Interviewer: An arginine on one of the target's helices lies against both helices of the binder, a 67-residue miniprotein. The target is a metazoan Replication factor C C-terminal domain-containing protein, possibly just one domain of it.

Target sequence: MIITEQSPKRYPFNDDQVVPDCEWEVFLCETAAMIITEQSPKRLLEVRGRYYELLTHCIPPDIILKRILNELVANCDGTLKAEVTQLAAQYQAQSQLSSKAIFHLEAFTAKFMRIYKQFLEEGLESMGF

Starting binder: PSPLEEERLRAYLELLRELEIEFVGLAEERRAGRSPRSRSPEALRRRAERVARVERAMERYEAVARR

Here is the predicted structure of the unmutated complex.
Amino acid sequence: MIITEQSPKRYPFNDDQVVPDCEWEVFLCETAAMIITEQSPKRLLEVRGRYYELLTHCIPPDIILKRILNELVANCDGTLKAEVTQLAAQYQAQSQLSSKAIFHLEAFTAKFMRIYKQFLEEGLESMGF
Amino acid sequence: PSPLEEERLRAYLELLRELEIEFVGLAEERRAGRSPRSRSPEALRRRAERVARVERAMERYEAVARR
């Protein structure tokens, strides 16, 4: 491989992103918001694309996993938060035992969408929608 | 794409398909006005079966993706 890392001005990140942590954090926060605002197979596929873009910019998979899990848990209340927190802990433990943390993040994201969607649909049902 | 990448993609697409079936089922149950308390045992079994299919699809994806 060429010695040059990544200097991609065509991506949402570039070499300058290593210095300001806030840009990849914003990208991660936006990704978490995408998960929260819609649960669907199409949205899951879009989120997967963003995970791989982060990897292309050399963001460590462990950091991606930890940050996404924290953001998603922060968007949950009550018994849902307790359930999601336990799920997140299980996936964080799995990632420390495996060099393939991104696959665990994808699986977590799918499972979170299912649980969150069920929660939303049951809440709408109880309100008469 | 390599044969492993194709198998991984196929498993991921299967997961997406099962999720869609589950989400459509949840929305249909909501629009029908049924609550968990008023639903028949058969309806609850069908929901559980959809959830189980999603869970198995997730497990299959993780297994293929790890290779």

Designer: That arginine is target R114, touched by binder F23, V51 and V54. Every structure and binding effect here comes from computation, not measurement.

Interviewer: Does R47K make this a weaker binder?

Designer: Yes, much weaker, the prediction says. Binder R47 forms a salt bridge with target E122, whereas lysine only grazes target Q118. Arginine's longer reach probably matters.

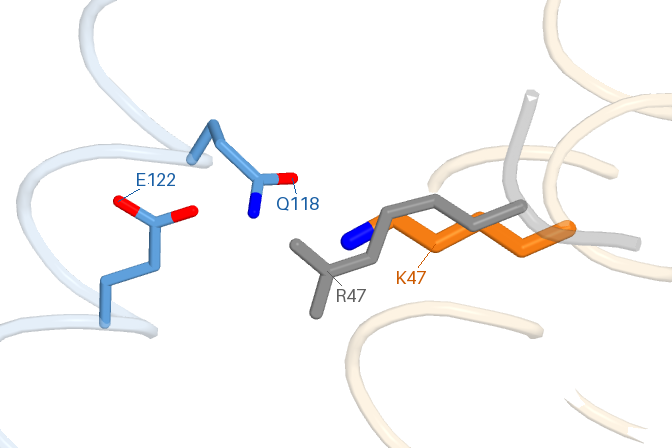
R47K near target Q118 and E122, with the old side chain gray, the new one orange and target residues blue. Only one of the repeated predictions is pictured each time, with dashes for its possible hydrogen bonds; the text follows the consensus of the predictions, so the two can differ.

Interviewer: Is binding diminished in the V51L variant?

Designer: Yes, sharply diminished in the model. Valine on the binder's second helix rests against target R114. With leucine no reliable complex emerges, so its longer, forked shape may fit poorly.

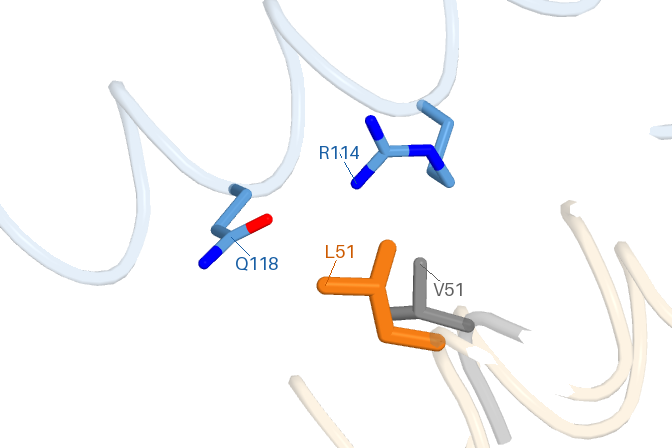
V51L beside target R114 and Q118.

Interviewer: Your verdict on S35D: help, hindrance or neither?

Designer: A predicted hindrance. Neither residue in this binder loop holds a steady contact with the target, so the contacts don't explain it.

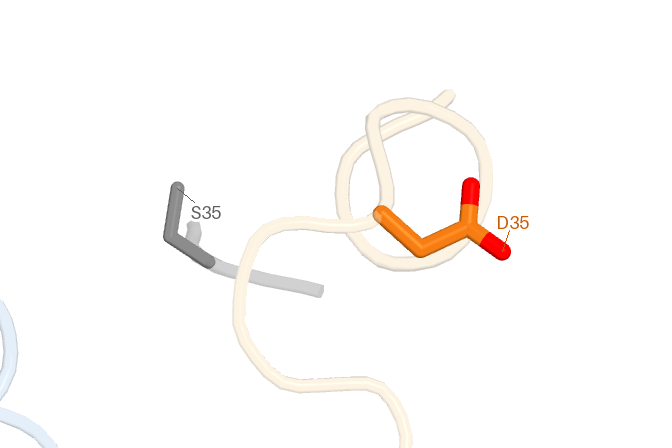
S35D, with the old binder laid onto the new pose and no target residue close enough to draw.

Interviewer: Do E20D and R30K together weaken binding?

Designer: Yes, greatly, as modelled. Binder position 20 still touches target P41. R30, however, lies against target E121, L124 and E125 and forms a salt bridge with E121, while lysine keeps only the E121 packing. I suspect that loss, though this step doesn't separate the substitutions.

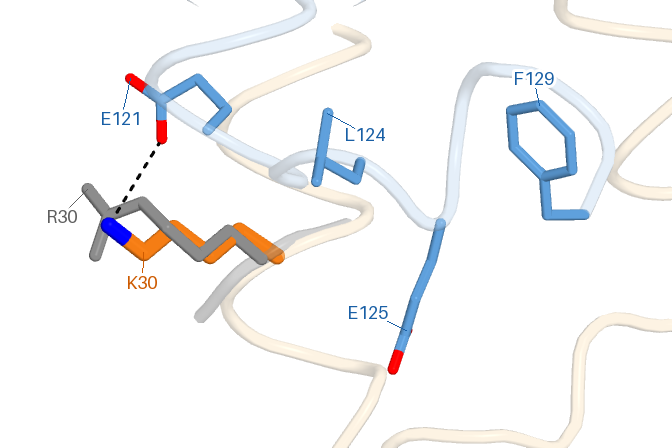
R30K with target E121, L124, E125 and F129.

Interviewer: Is binding diminished with E59D and A65G?

Designer: No, it is predicted to be enhanced. Binder D59 gains a salt bridge to target K111, where glutamate had no steady contact, while glycine gives up most of alanine's contact with target F103. The bridge may help, but the credit belongs to the pair. Both enter the working design.

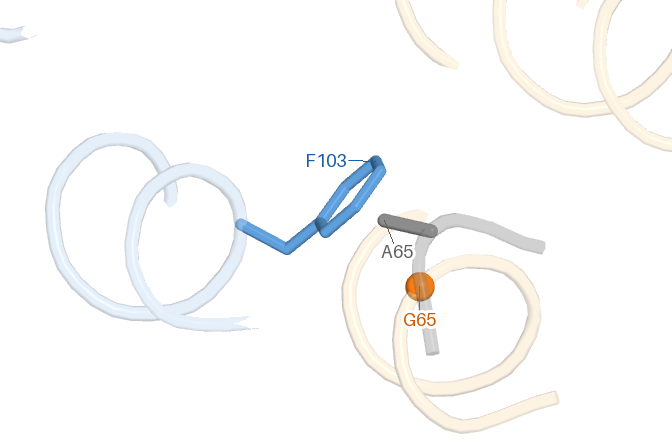
A65G beside target F103.

Interviewer: What is your verdict on V51Y?

Designer: A major hindrance, by prediction. Valine's contact with target R114 gives way to no dependable complex at all. A rigid ring may be as awkward here as leucine.

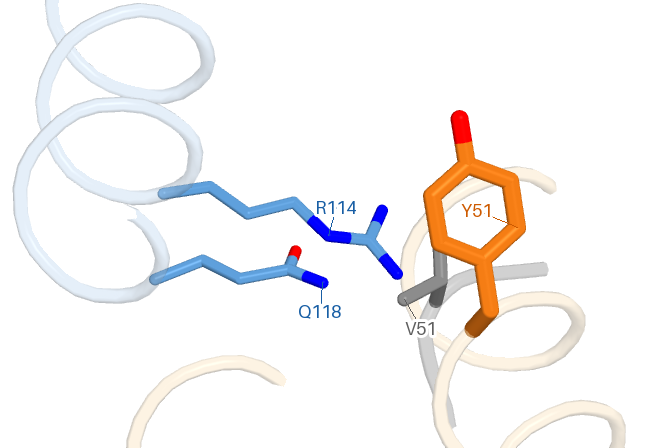
V51Y near target R114 and Q118.

Interviewer: Do Y12H, F23M, R47Y and R67Q make a weaker binder?

Designer: Yes, far weaker in the calculation, with no trustworthy pose. In the working design, Y12 lies on target L45 and R48, F23 nestles among target Q39, S40, M113, R114 and K117, and R47 pairs with target E122. R67 only brushes target K100. Losing either ring or the salt bridge could be responsible.

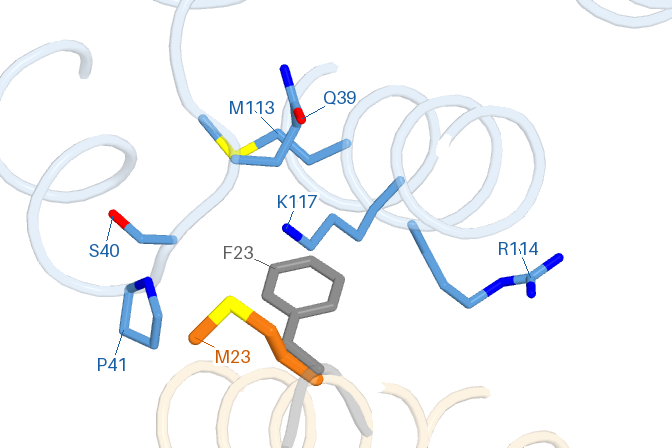
F23M laid onto the earlier pose, among target Q39, S40, M113, R114 and K117.

Interviewer: Is binding diminished in the L16I variant?

Designer: Yes, predicted binding falls steeply. Both side chains on the binder's first helix touch target P41 and L44, although binder E62 loses contact with target Y91. The local contacts give no explanation; perhaps branching beside the backbone suits this helix less well.

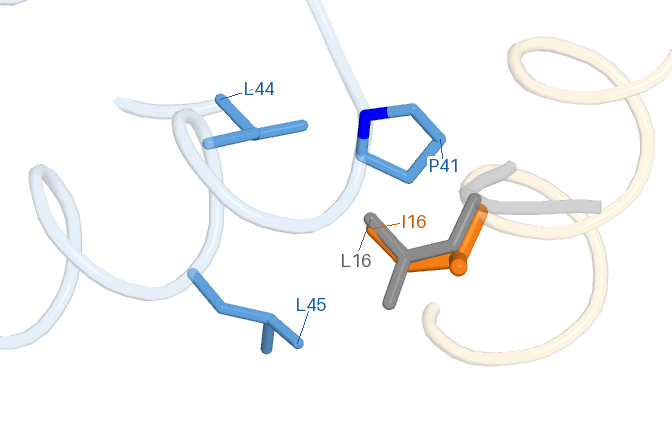
L16I against target P41, L44 and L45.

Interviewer: Help, hindrance or neither for L16R, E20K, E22R and V51L?

Designer: A large modelled hindrance, leaving no credible complex. Positive charges replace L16 and E20 beside nonpolar target P41, and E22 near target R114. That looks unfavorable, but V51L already disrupts the pose alone, so I can't apportion blame.

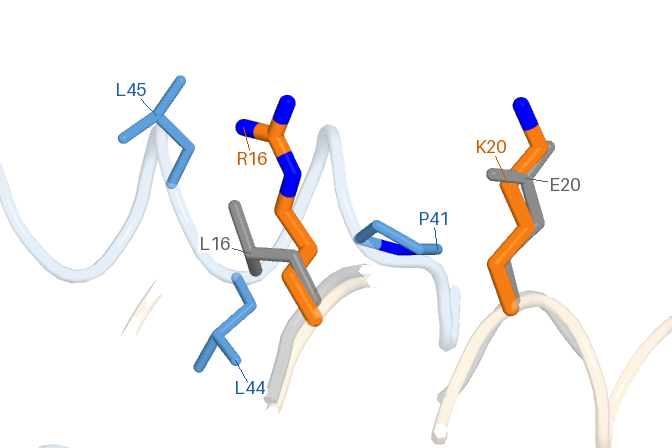
L16R and E20K laid onto the earlier pose, near target P41, L44 and L45.

Interviewer: Do L9E, E22H, V24R and S35G weaken the binder?

Designer: No, the prediction is a stronger one. Binder E9 and G35 newly graze target R48 and E125 respectively, H22 skims target R114 as glutamate did, and position 24 still has no steady contact. Elsewhere, binder Y12 gains packing and a hydrogen bond with target E106, which may contribute. All four join the working design, with none singled out.

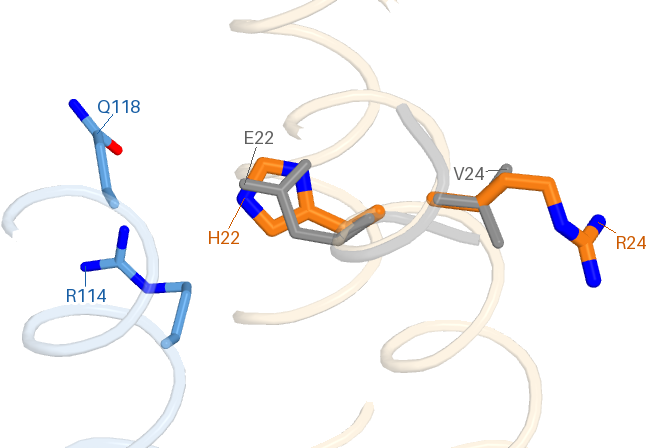
E22H and V24R, with target R114 and Q118.

Interviewer: Is binding diminished with L15I and L16F?

Designer: Yes, heavily, in the model. Position 15 makes only glancing contact either way. Phenylalanine at 16 keeps target P41 but trades target L44 for L45. Given L16I, I suspect this patch prefers leucine's shape, though L15I may contribute.

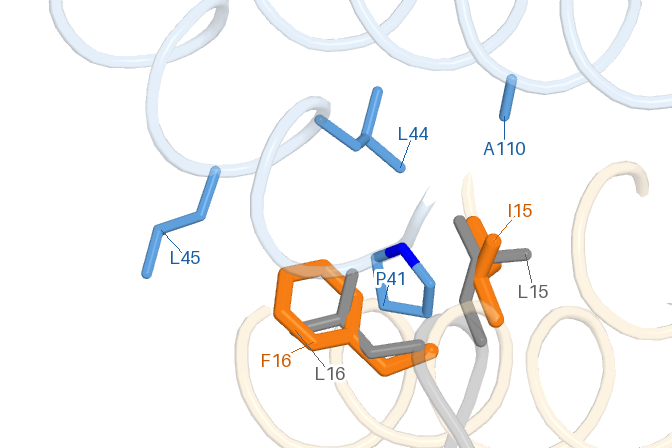
L15I and L16F near target P41, L44, L45 and A110.

Interviewer: How do you judge Y12L, E20D, A27G and D59A?

Designer: Neither help nor hindrance, really, as computed. Binder L12 keeps target R48 but loses L45 and E106. D20 still touches target P41, G27 still grazes target E121, and A59 drops a by now faint contact with target K111. New packing, including binder L16 on target L45, may compensate. The working design stays, and tolerating E20D here adds to my suspicion of R30K.

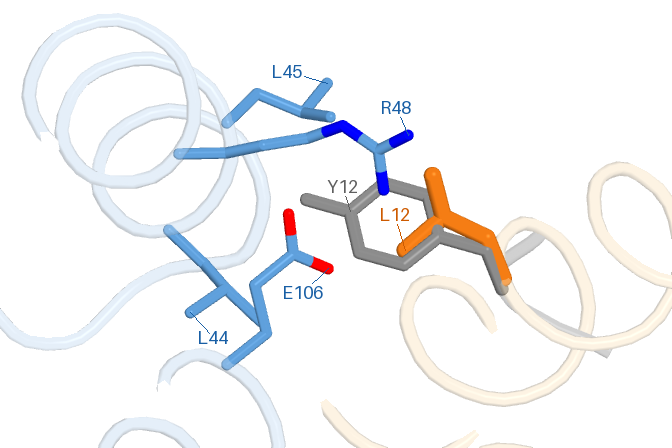
Y12L with target L44, L45, R48 and E106.

Interviewer: Do E20A, L26Y, Y61R and R66P make a weaker binder?

Designer: Yes, predicted to be far weaker, without a convincing pose. Several contacts are at stake: E20 on target P41, L26 on target K117, Q118 and E121, Y61's hydrogen bonds to target R48 and E106, and R66's backbone hydrogen bond to target K100. Proline could also distort the helix end. No single cause is isolated.

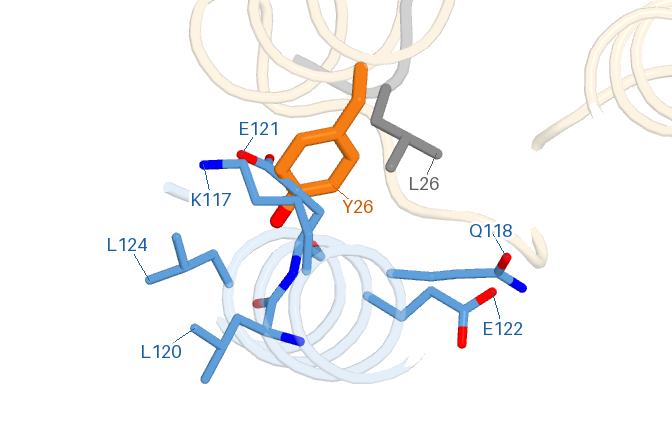
L26Y laid onto the earlier pose, near target K117, Q118 and E121.

Interviewer: Is binding diminished in the M58A variant?

Designer: No, it is enhanced in the prediction. Methionine touches target A110, K111 and R114, and alanine keeps only K111. Yet binder L19 now settles on target A110, E55 on target K111 and E62 on target H104, though E62 loses its packing on Y91. A smaller side chain plausibly lets its neighbors seat better. The working design takes A58.

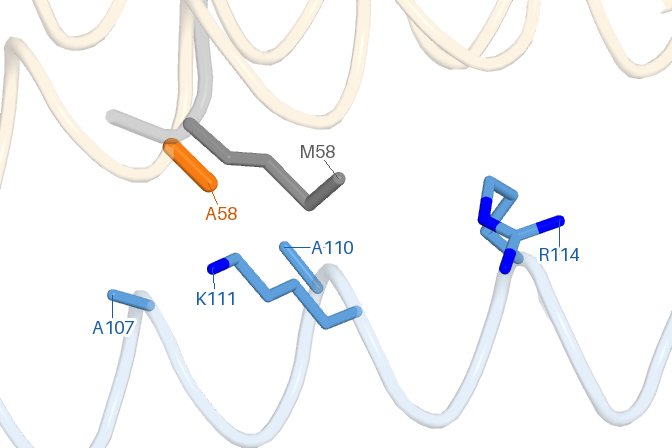
M58A with target A107, A110, K111 and R114.

Interviewer: And your verdict on R8E, G35D, V51R and Y61F?

Designer: Little predicted difference, so none is kept. Binder E8 turns a like-charge encounter with target K100 into a salt bridge, while D35 loses glycine's faint contact. F61 retains packing on target F103 and E106 but lacks tyrosine's hydrogen bonds. R51 lies against target R114 despite their shared charge. Gains and losses may cancel, and position 51 can evidently hold a long, flexible side chain in this setting.

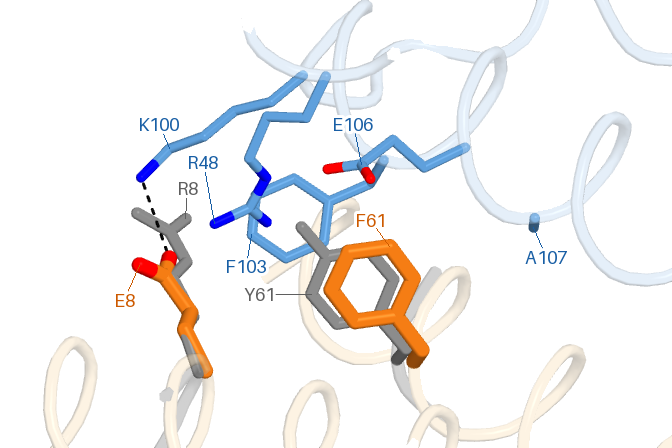
R8E and Y61F with target R48, K100, F103 and E106.

Interviewer: Does L26N weaken the binder?

Designer: Yes, severely, according to the model. Leucine lies along target K117, Q118 and E121, while asparagine scarcely reaches E121. Binder R47 also loses its salt bridge to target E122. Those polar target residues have carbon-rich stems, which likely suit a nonpolar partner.

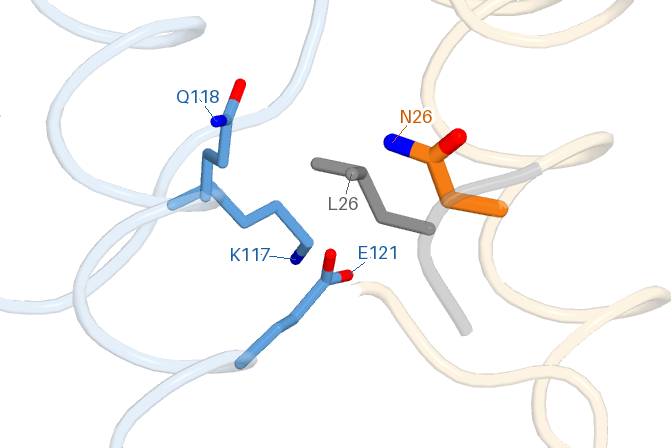
L26N beside target K117, Q118 and E121.

Interviewer: Is binding diminished with L19W, E20L, R30L and A58L?

Designer: Yes, drastically in the prediction, and no reliable complex forms. Larger residues replace L19 on target A110 and A58 on target K111, while E20 has little contact to lose. Leucine at 30 cannot reproduce arginine's salt bridge to target E121 or its hydrogen bond to the backbone of target F129. Crowding, lost polar contacts or both could explain it.

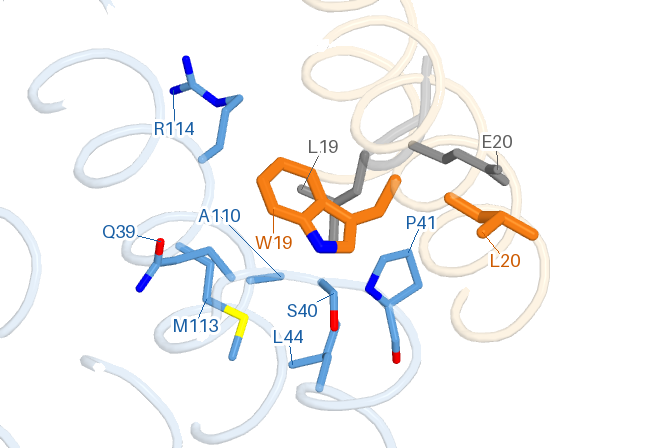
L19W and L20 from E20L, with target P41, L44, A110, M113 and R114.

Interviewer: Which design comes out best overall?

Designer: The one carrying L9E, E22H, V24R, S35G, M58A, E59D and A65G. It is predicted to bind far better than the start, with a confidently modelled interface.

Its sequence: PSPLEEERERAYLELLRELEIHFRGLAEERRAGRGPRSRSPEALRRRAERVARVERAADRYEAVGRR

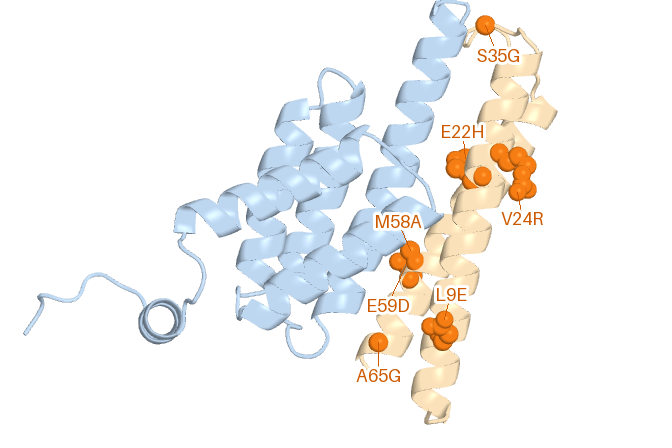
The final complex, with the target pale blue, the binder pale orange and side chains that differ from the start as orange spheres.

Interviewer: So what does this target want from a binder?

Designer: The predictions favor well-fitted nonpolar side chains along the first helix: leucine at 16 against target P41 and L44, and leucine at 26 along target K117, Q118 and E121. F23 sits between them by target M113 and R114, though it is never varied alone.

They favor arginine at 47 for target E122, and probably at 30 for target E121. On the second helix, they favor valine at 51 beside target R114 and a small residue at 58, with acidic E55 and D59 facing target K111. Binder Y12 and Y61 hydrogen-bond to target E106, but each is replaceable within a set of substitutions at little predicted cost.

What the predictions discourage is leucine or tyrosine at 51, a short polar residue at 26, and even conservative-looking swaps such as isoleucine at 16 or lysine at 47.